Designing a minibinder against the ProP effector

The target is the ProP effector from Aureimonas, or possibly one domain of it.

Target sequence: MTDTAPKPPALWTKKRGPINATAHNVEVAKTINLFLIAPIAVLPDSTDGIMRPFAIGIGAEIKARMKPDAKWSDVSRAIRKYVRSRSYLFAVAQPDAMRHDIDGNPVEPVSKADRMTAMIDWTSIKTTFEKRKSEQALVDQADQAAAA

Starting binder sequence: QRRTYRELFESMSYREFVRRGRRWLRENLGIDLGDSDDFDEDEEDWRYVPVLALALLGAENGESLSTTRELVDLTLAALQSDNDDFDDDFDDD

Here is the predicted structure of the unmutated complex.
Amino acid sequence: MTDTAPKPPALWTKKRGPINATAHNVEVAKTINLFLIAPIAVLPDSTDGIMRPFAIGIGAEIKARMKPDAKWSDVSRAIRKYVRSRSYLFAVAQPDAMRHDIDGNPVEPVSKADRMTAMIDWTSIKTTFEKRKSEQALVDQADQAAAA
Amino acid sequence: QRRTYRELFESMSYREFVRRGRRWLRENLGIDLGDSDDFDEDEEDWRYVPVLALALLGAENGESLSTTRELVDLTLAALQSDNDDFDDDFDDD
Repeated sequence: MTDTAPKPPALWTKKRGPINATAHNVEVAKTINLFLIAPIAVLPDSTDGIMRPFAIGIGAEIKARMKPDAKWSDVSRAIRKYVRSRSYLFAVAQPDAMRHDIDGNPVEPVSKADRMTAMIDWTSIKTTFEKRKSEQALVDQADQAAAA
Repeated sequence: QRRTYRELFESMSYREFVRRGRRWLRENLGIDLGDSDDFDEDEEDWRYVPVLALALLGAENGESLSTTRELVDLTLAALQSDNDDFDDDFDDD
């Protein structure tokens, strides 16, 4: 017998590569683009599109392209929602992740510190999801037992 | 709390972060994430960054051992799940 905990199984085996946008990501991207004079290529326009981590400083380029009557507070809120999404964070966390300029061109690797931060943020979202899923399953089970 | 993680990562090298986190988990929770100093940062250790961060931030922030154990256990279970395409749109609620 052994008192030593077994080595945890491999926790992350997802293939490196493009991370597709979800319908939610596309909807938020459309909201960002609605504040701009023209859509920007770094954002996905369909679920066939990919999530492209933003270049450092892209906010100034986005701000320069706002419609005259748009408010930065509204645009920045939509950007924040976009960059905090599961798919965006997962894209930032990839070992080969690149930052992209406003035209969608890769410009530099995501730094190690930023990849670590994105990994933590993504994992926190997944942990919350798994906890809610587990709690809902227990509630459903109790409800079925009570109905008997 | 990104700011708190950033402060941790800026306070020590990646190698020291991994070494301290693995030691803390082994000594306090009995969790063994590996025992080799030949840690490849592009492979196994990278996947455990969230667990290591929870351990070291919990210790620094004075979290109780039971709270840190619960968070570590939940995080490990979530990382073992194959569902990386989980639906996260409920955060608007």

All structures and binding effects here are computed, not measured, and may be mistaken.

1. The first variant is F17->Q + R47->P + L79->R. In the starting binder, F17 rests against target M116, R47 against target W12 and L79 against target T123. Following these substitutions, the binder is predicted to bind far more weakly. No reliable pose emerges, but replacing hydrophobic contact residues with polar ones is a plausible cause. The starting design remains the running best, and it is replaced only when a variant improves on it.

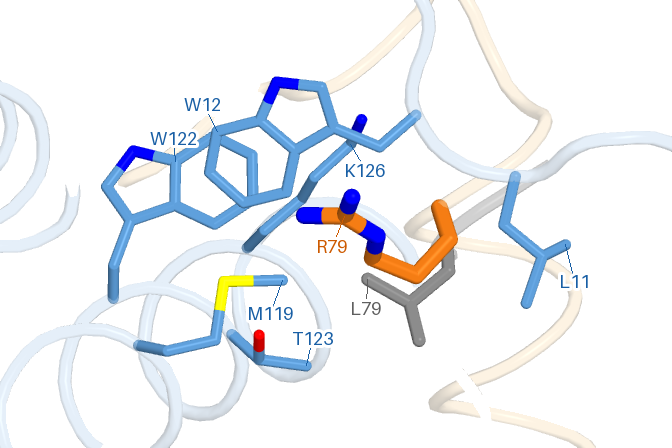
L79->R overlaid on the earlier pose near target W122, T123 and K126, with the old side chain gray, the new one orange and target residues blue. Dashes in these pictures mark polar contacts in a single prediction; the description keeps to bonds found in a majority of the models.

2. In Y5->N + Y48->I + A78->E, the original Y5 lies against target I120, and Y48 has no lasting contact. A78 nestles against target K126 and T127, with a backbone hydrogen bond to K126. Built from the running best, this variant is predicted to be the weaker binder. Its placement is uncertain. Asparagine may cover I120 poorly, and glutamate may crowd the space that alanine fills.

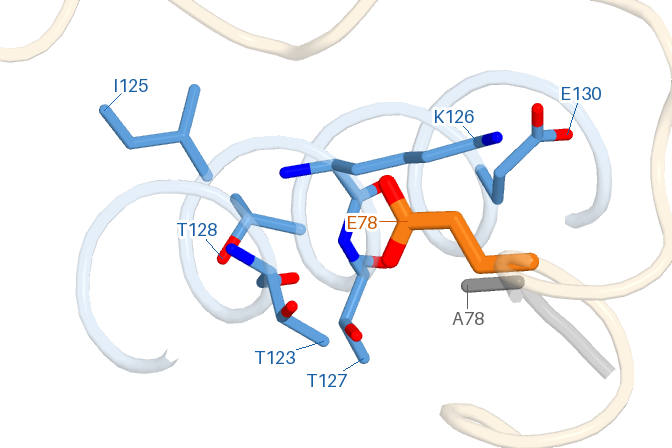
A78->E overlaid on the earlier pose, beside target K126, T127 and E130.

3. A78->D + D92->S replaces the same alanine and an aspartate that only grazes target K81. Our model suggests that the pair greatly hinders recognition of the target. Again the pose is unresolved. Although an acid next to target K126 looks attractive, a charged group may be costly to bury where a methyl group fits.

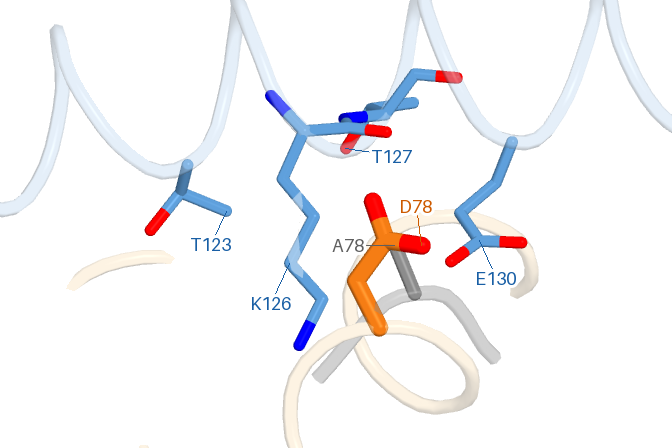
A78->D overlaid on the earlier pose, beside target T123, K126, T127 and E130.

4. Y5->L + A78->F + D85->N alters the contacts with target I120, K126 and T127, along with the aspartate that forms a salt bridge to target R86. Following these substitutions, predicted binding is much weaker, with no dependable pose. Phenylalanine is uncharged, so size may be the difficulty common to the replacements for A78, although the lost salt bridge could also matter.

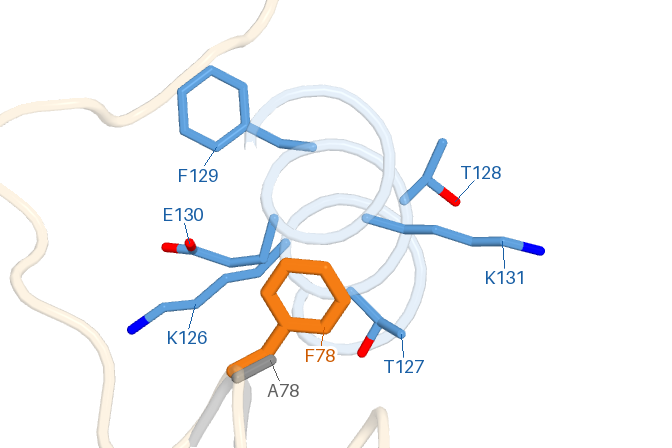
A78->F overlaid on the earlier pose, beside target K126, T127, E130 and K131.

5. W46->F + S66->A changes a loop tryptophan lying against target K112, R115 and M116, and a helical serine with no regular target contact. Of this variant and the running best, the variant is the stronger predicted binder, and both substitutions are carried forward. F46 keeps R115 and M116 and exchanges K112 for M119. The smaller ring may settle better between the methionines, while A66, still off the interface, may stabilize its helix.

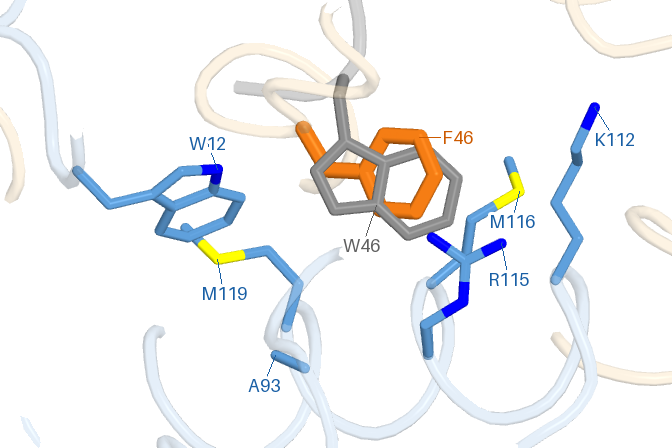
W46->F among target K112, R115, M116 and M119.

6. Next comes I31->Q + F86->A. I31 makes no persistent target contact, whereas F86 sits among target R86, W122, I125, K126 and F129 and hydrogen-bonds to R86 through the backbone. The model suggests that these substitutions severely hinder recognition. A86 merely brushes target R86, and the backbone bond from binder A78 to target K126 disappears. New polar contacts from binder D88 and D92 apparently cannot replace the ring, though Q31 might also disturb the fold.

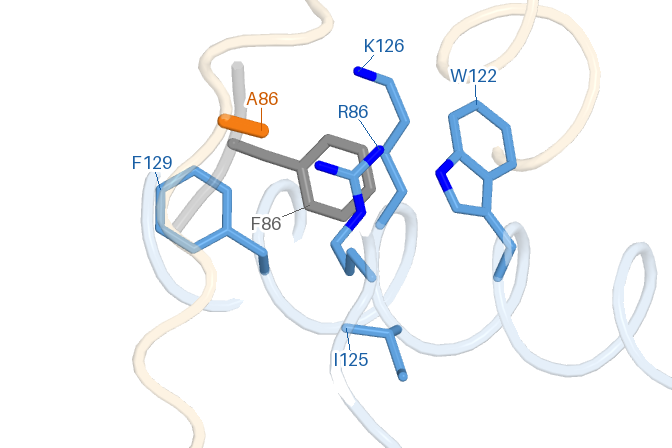
F86->A among target R86, W122, I125, K126 and F129.

7. In D45->T + P50->L + S81->D, the original D45 skims target W12, P50 fits against target M119, I120 and T123, and S81 hydrogen-bonds to target K126 and E130. With these substitutions, the binder is expected to bind far more weakly. The pose cannot be settled. Leucine may be too bulky for the proline's place, and D81 could repel target E130.

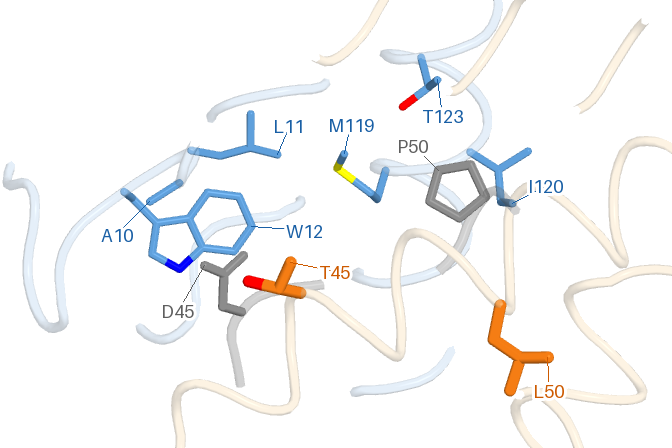
P50->L and D45->T overlaid on the earlier pose, near target W12, M119, I120 and T123.

8. I31->L + F46->W + S81->I changes the noncontacting I31, the ring against target R115, M116 and M119, and the serine bonded to target K126 and E130. This variant is computed to be a much weaker binder than the running best. The pose shifts, and W46 touches target W12 and M116. I81 keeps the backbone bond to K126 but cannot hydrogen-bond through its side chain. Binder N83 gains contacts as D84 loses its hold on target R86, W122 and K126, probably a poor exchange.

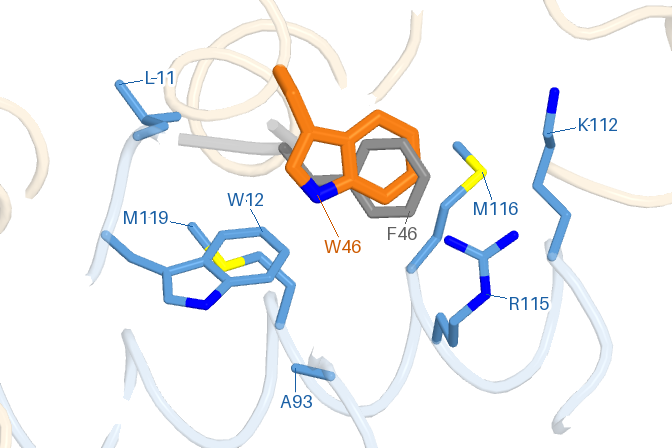
F46->W among target W12, R115, M116 and M119.

9. R47->M + L74->D replaces an arginine that touches target P8 and L11, hydrogen-bonding to the P8 backbone, and a leucine that scarcely reaches target T127. Our model suggests that the pair enhances recognition, and this variant becomes the running best. M47 keeps the L11 contact, while D74 forms a salt bridge with target K131. Either could help: methionine suits a nonpolar neighbor, and aspartate gives a marginal position a charged partner.

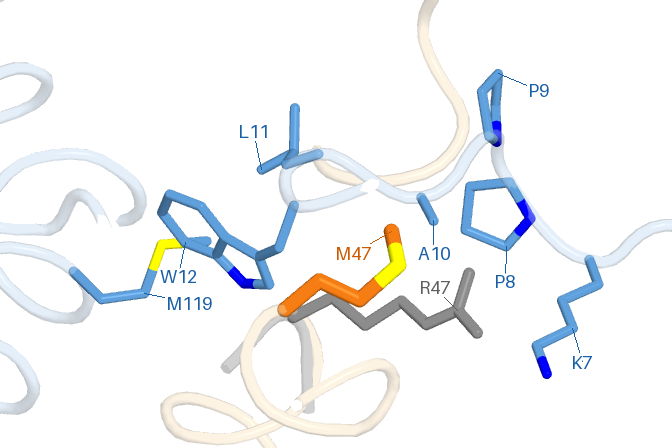
R47->M beside target P8, P9, L11 and W12.

10. P50->S + D84->A alters the proline against target M119, I120 and T123, and an aspartate that touches target W122, bonds to R86 through the backbone and pairs with K126. Following these substitutions, the binder is predicted to bind more weakly. The pose shifts. S50 gains a hydrogen bond to T123 but loses M119, and A84 disengages. The new bond apparently does not repay the lost nonpolar contact and salt bridge.

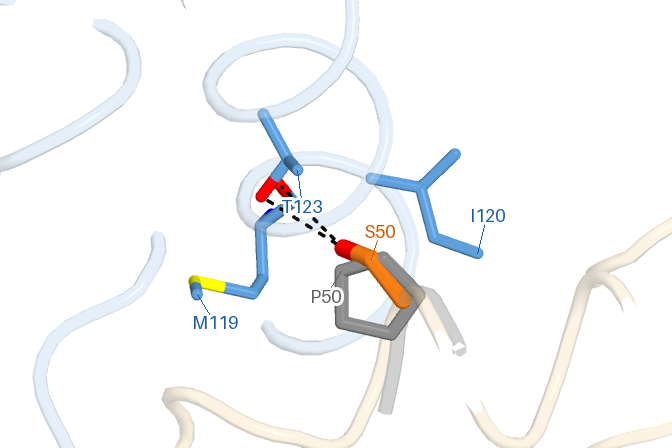
P50->S beside target M119, I120 and T123.

11. A78->E + D87->N changes the alanine against target K126 and T127 and an aspartate against target F129. Made from the running best, this variant is by far the weaker binder in the prediction. N87 still touches F129, and E78 forms salt bridges with target R86 and K126. However, the pose shifts, and binder Y14, F17 and F46 lose target K112, M116 and M119, respectively. Accommodating the longer side chain seems to cost packing elsewhere.

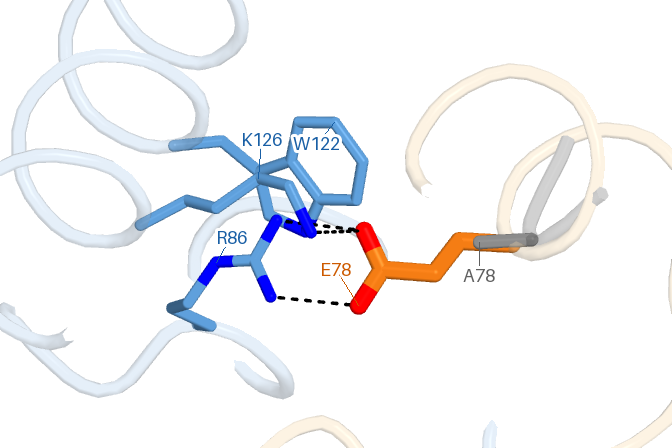
A78->E with target R86, W122 and K126, the old binder overlaid on the new pose.

12. F86->K + D92->S replaces the ring seated among target R86, W122, I125, K126 and F129, and an aspartate now without a stable contact. The model suggests that this hinders recognition. K86 leaves the site, S92 only brushes target K81, and binder A78, N83 and D84 lose backbone bonds to the target. As with alanine, removing the ring appears to loosen the surrounding segment, and nearby positive charges may also repel lysine.

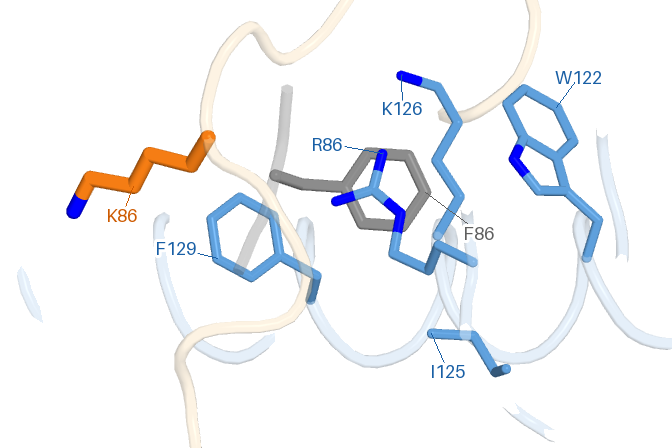
F86->K among target R86, W122, I125, K126 and F129.

13. In Y5->R + M47->I + F90->Y, the outgoing Y5 touches target I120, M47 touches target L11, and F90 grazes target R132. Following these substitutions, predicted binding is stronger, and the variant becomes the running best. R5 keeps I120 and adds a salt bridge to target D121, I47 meets target P8, and Y90 brushes target H24. The pose shifts, with binder D82 and N83 bonding to target K126 as D84 lets go. Arginine's combination of packing and charge, which asparagine and leucine lack, may explain the gain, but its effect is not isolated.

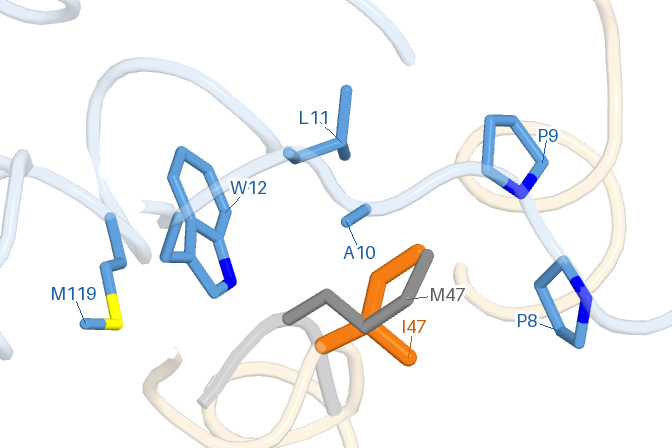
M47->I beside target P8, P9, L11 and W12.

14. F17->V + L79->P revisits the residues touching target M116 and T123. Against the running best, this variant is predicted to be much the weaker binder. No trustworthy pose results. Valine may be too short to reach M116, and proline may distort the binder's fourth helix. Since variant 1 also changes both positions, their contributions cannot be separated.

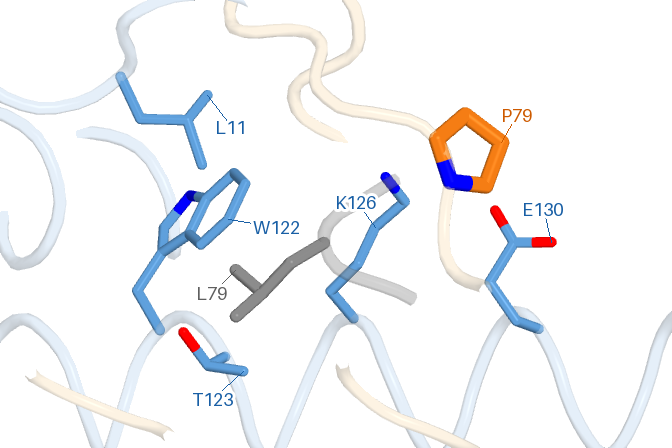
L79->P overlaid on the earlier pose, near target W122, T123 and K126.

15. Y14->D + F46->W changes a tyrosine against target K112 and M116, and a phenylalanine that now only skims target W12. Our model suggests that the pair strongly hinders recognition. D14 forms a salt bridge with K112 but gives up M116. W46 touches target K112, M116 and M119 and makes a backbone bond to W12, yet binder D82 and N83 lose their bonds to target K126. Local gains seem to be outweighed by the missing tyrosine ring and these distant losses.

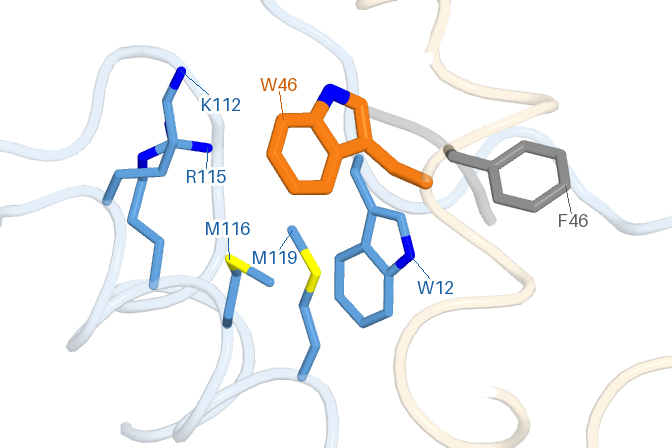
F46->W among target W12, K112, M116 and M119.

16. Y14->R + T75->E replaces the same tyrosine and a threonine that lightly touches target T123 and T127. With these substitutions, the binder is expected to bind far more weakly. It adopts a different pose, with R14 off the target and E75 forming salt bridges to target R77 and R80. Neither charge at position 14 preserves the M116 contact, which suggests that the ring helps hold the binder in place.

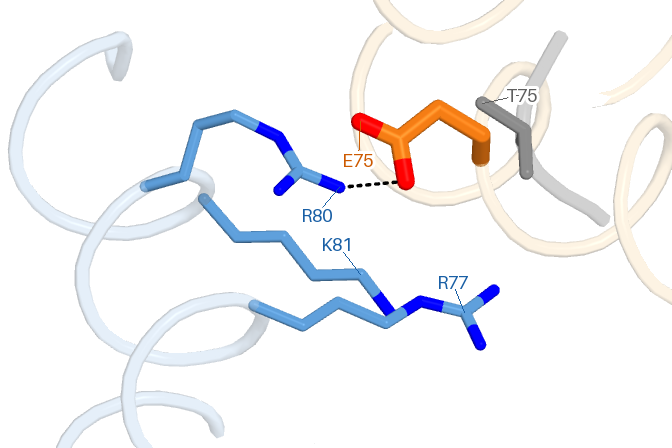
T75->E with target R77, R80 and K81, the old binder overlaid on the new pose.

17. D85->Y + D87->N changes two loop aspartates. D85 touches target F129 and pairs with K133, despite lying near the like-charged E130, while D87 now has no consistent contact. Built from the running best, this variant is the weaker predicted binder. Y85 and N87 only graze target R86 and T22, respectively. Binder N83 loses target W122 and K126, and binder F86 loses its backbone bond. The K133 salt bridge may help position this loop.

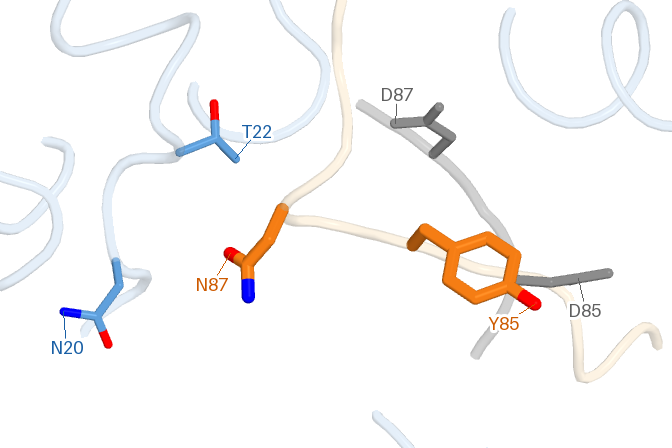
D85->Y and D87->N with target N20 and T22, the old binder overlaid on the new pose.

The best design overall is variant 13, which differs from the start by Y5->R + W46->F + R47->I + S66->A + L74->D + F90->Y. It is predicted to bind far more strongly than the starting design, and its interface is modelled with confidence.

Final binder sequence: QRRTRRELFESMSYREFVRRGRRWLRENLGIDLGDSDDFDEDEEDFIYVPVLALALLGAENGESLATTRELVDDTLAALQSDNDDFDDDYDDD

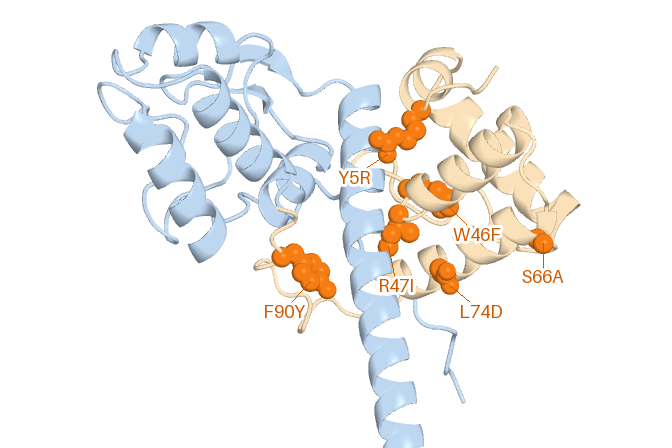
The final complex, with the target pale blue, the binder pale orange and side chains that differ from the start as orange spheres.

The predictions favor nonpolar cover over target M116, M119, I120 and T123, supplied by binder F9, Y14, F17, V49, P50, A53 and L79. They favor a small alanine at binder position 78, against target K126 and T127, and an aromatic ring at position 86, among target R86, W122, I125, K126 and F129. Between these, binder S81, D82 and N83 hydrogen-bond to target K126. Phenylalanine at binder position 46 and a nonpolar side chain at 47 accompany the better designs.

Charges are favored around this core: binder R5 with target D121, D74 with target K131, and D85 with target K133. Because every variant combines substitutions, these preferences remain inferences. The predictions argue against enlarging binder A78, replacing P50 or L79, removing the rings at positions 14, 17 and 86, or gaining a salt bridge at the expense of the packing on target M116.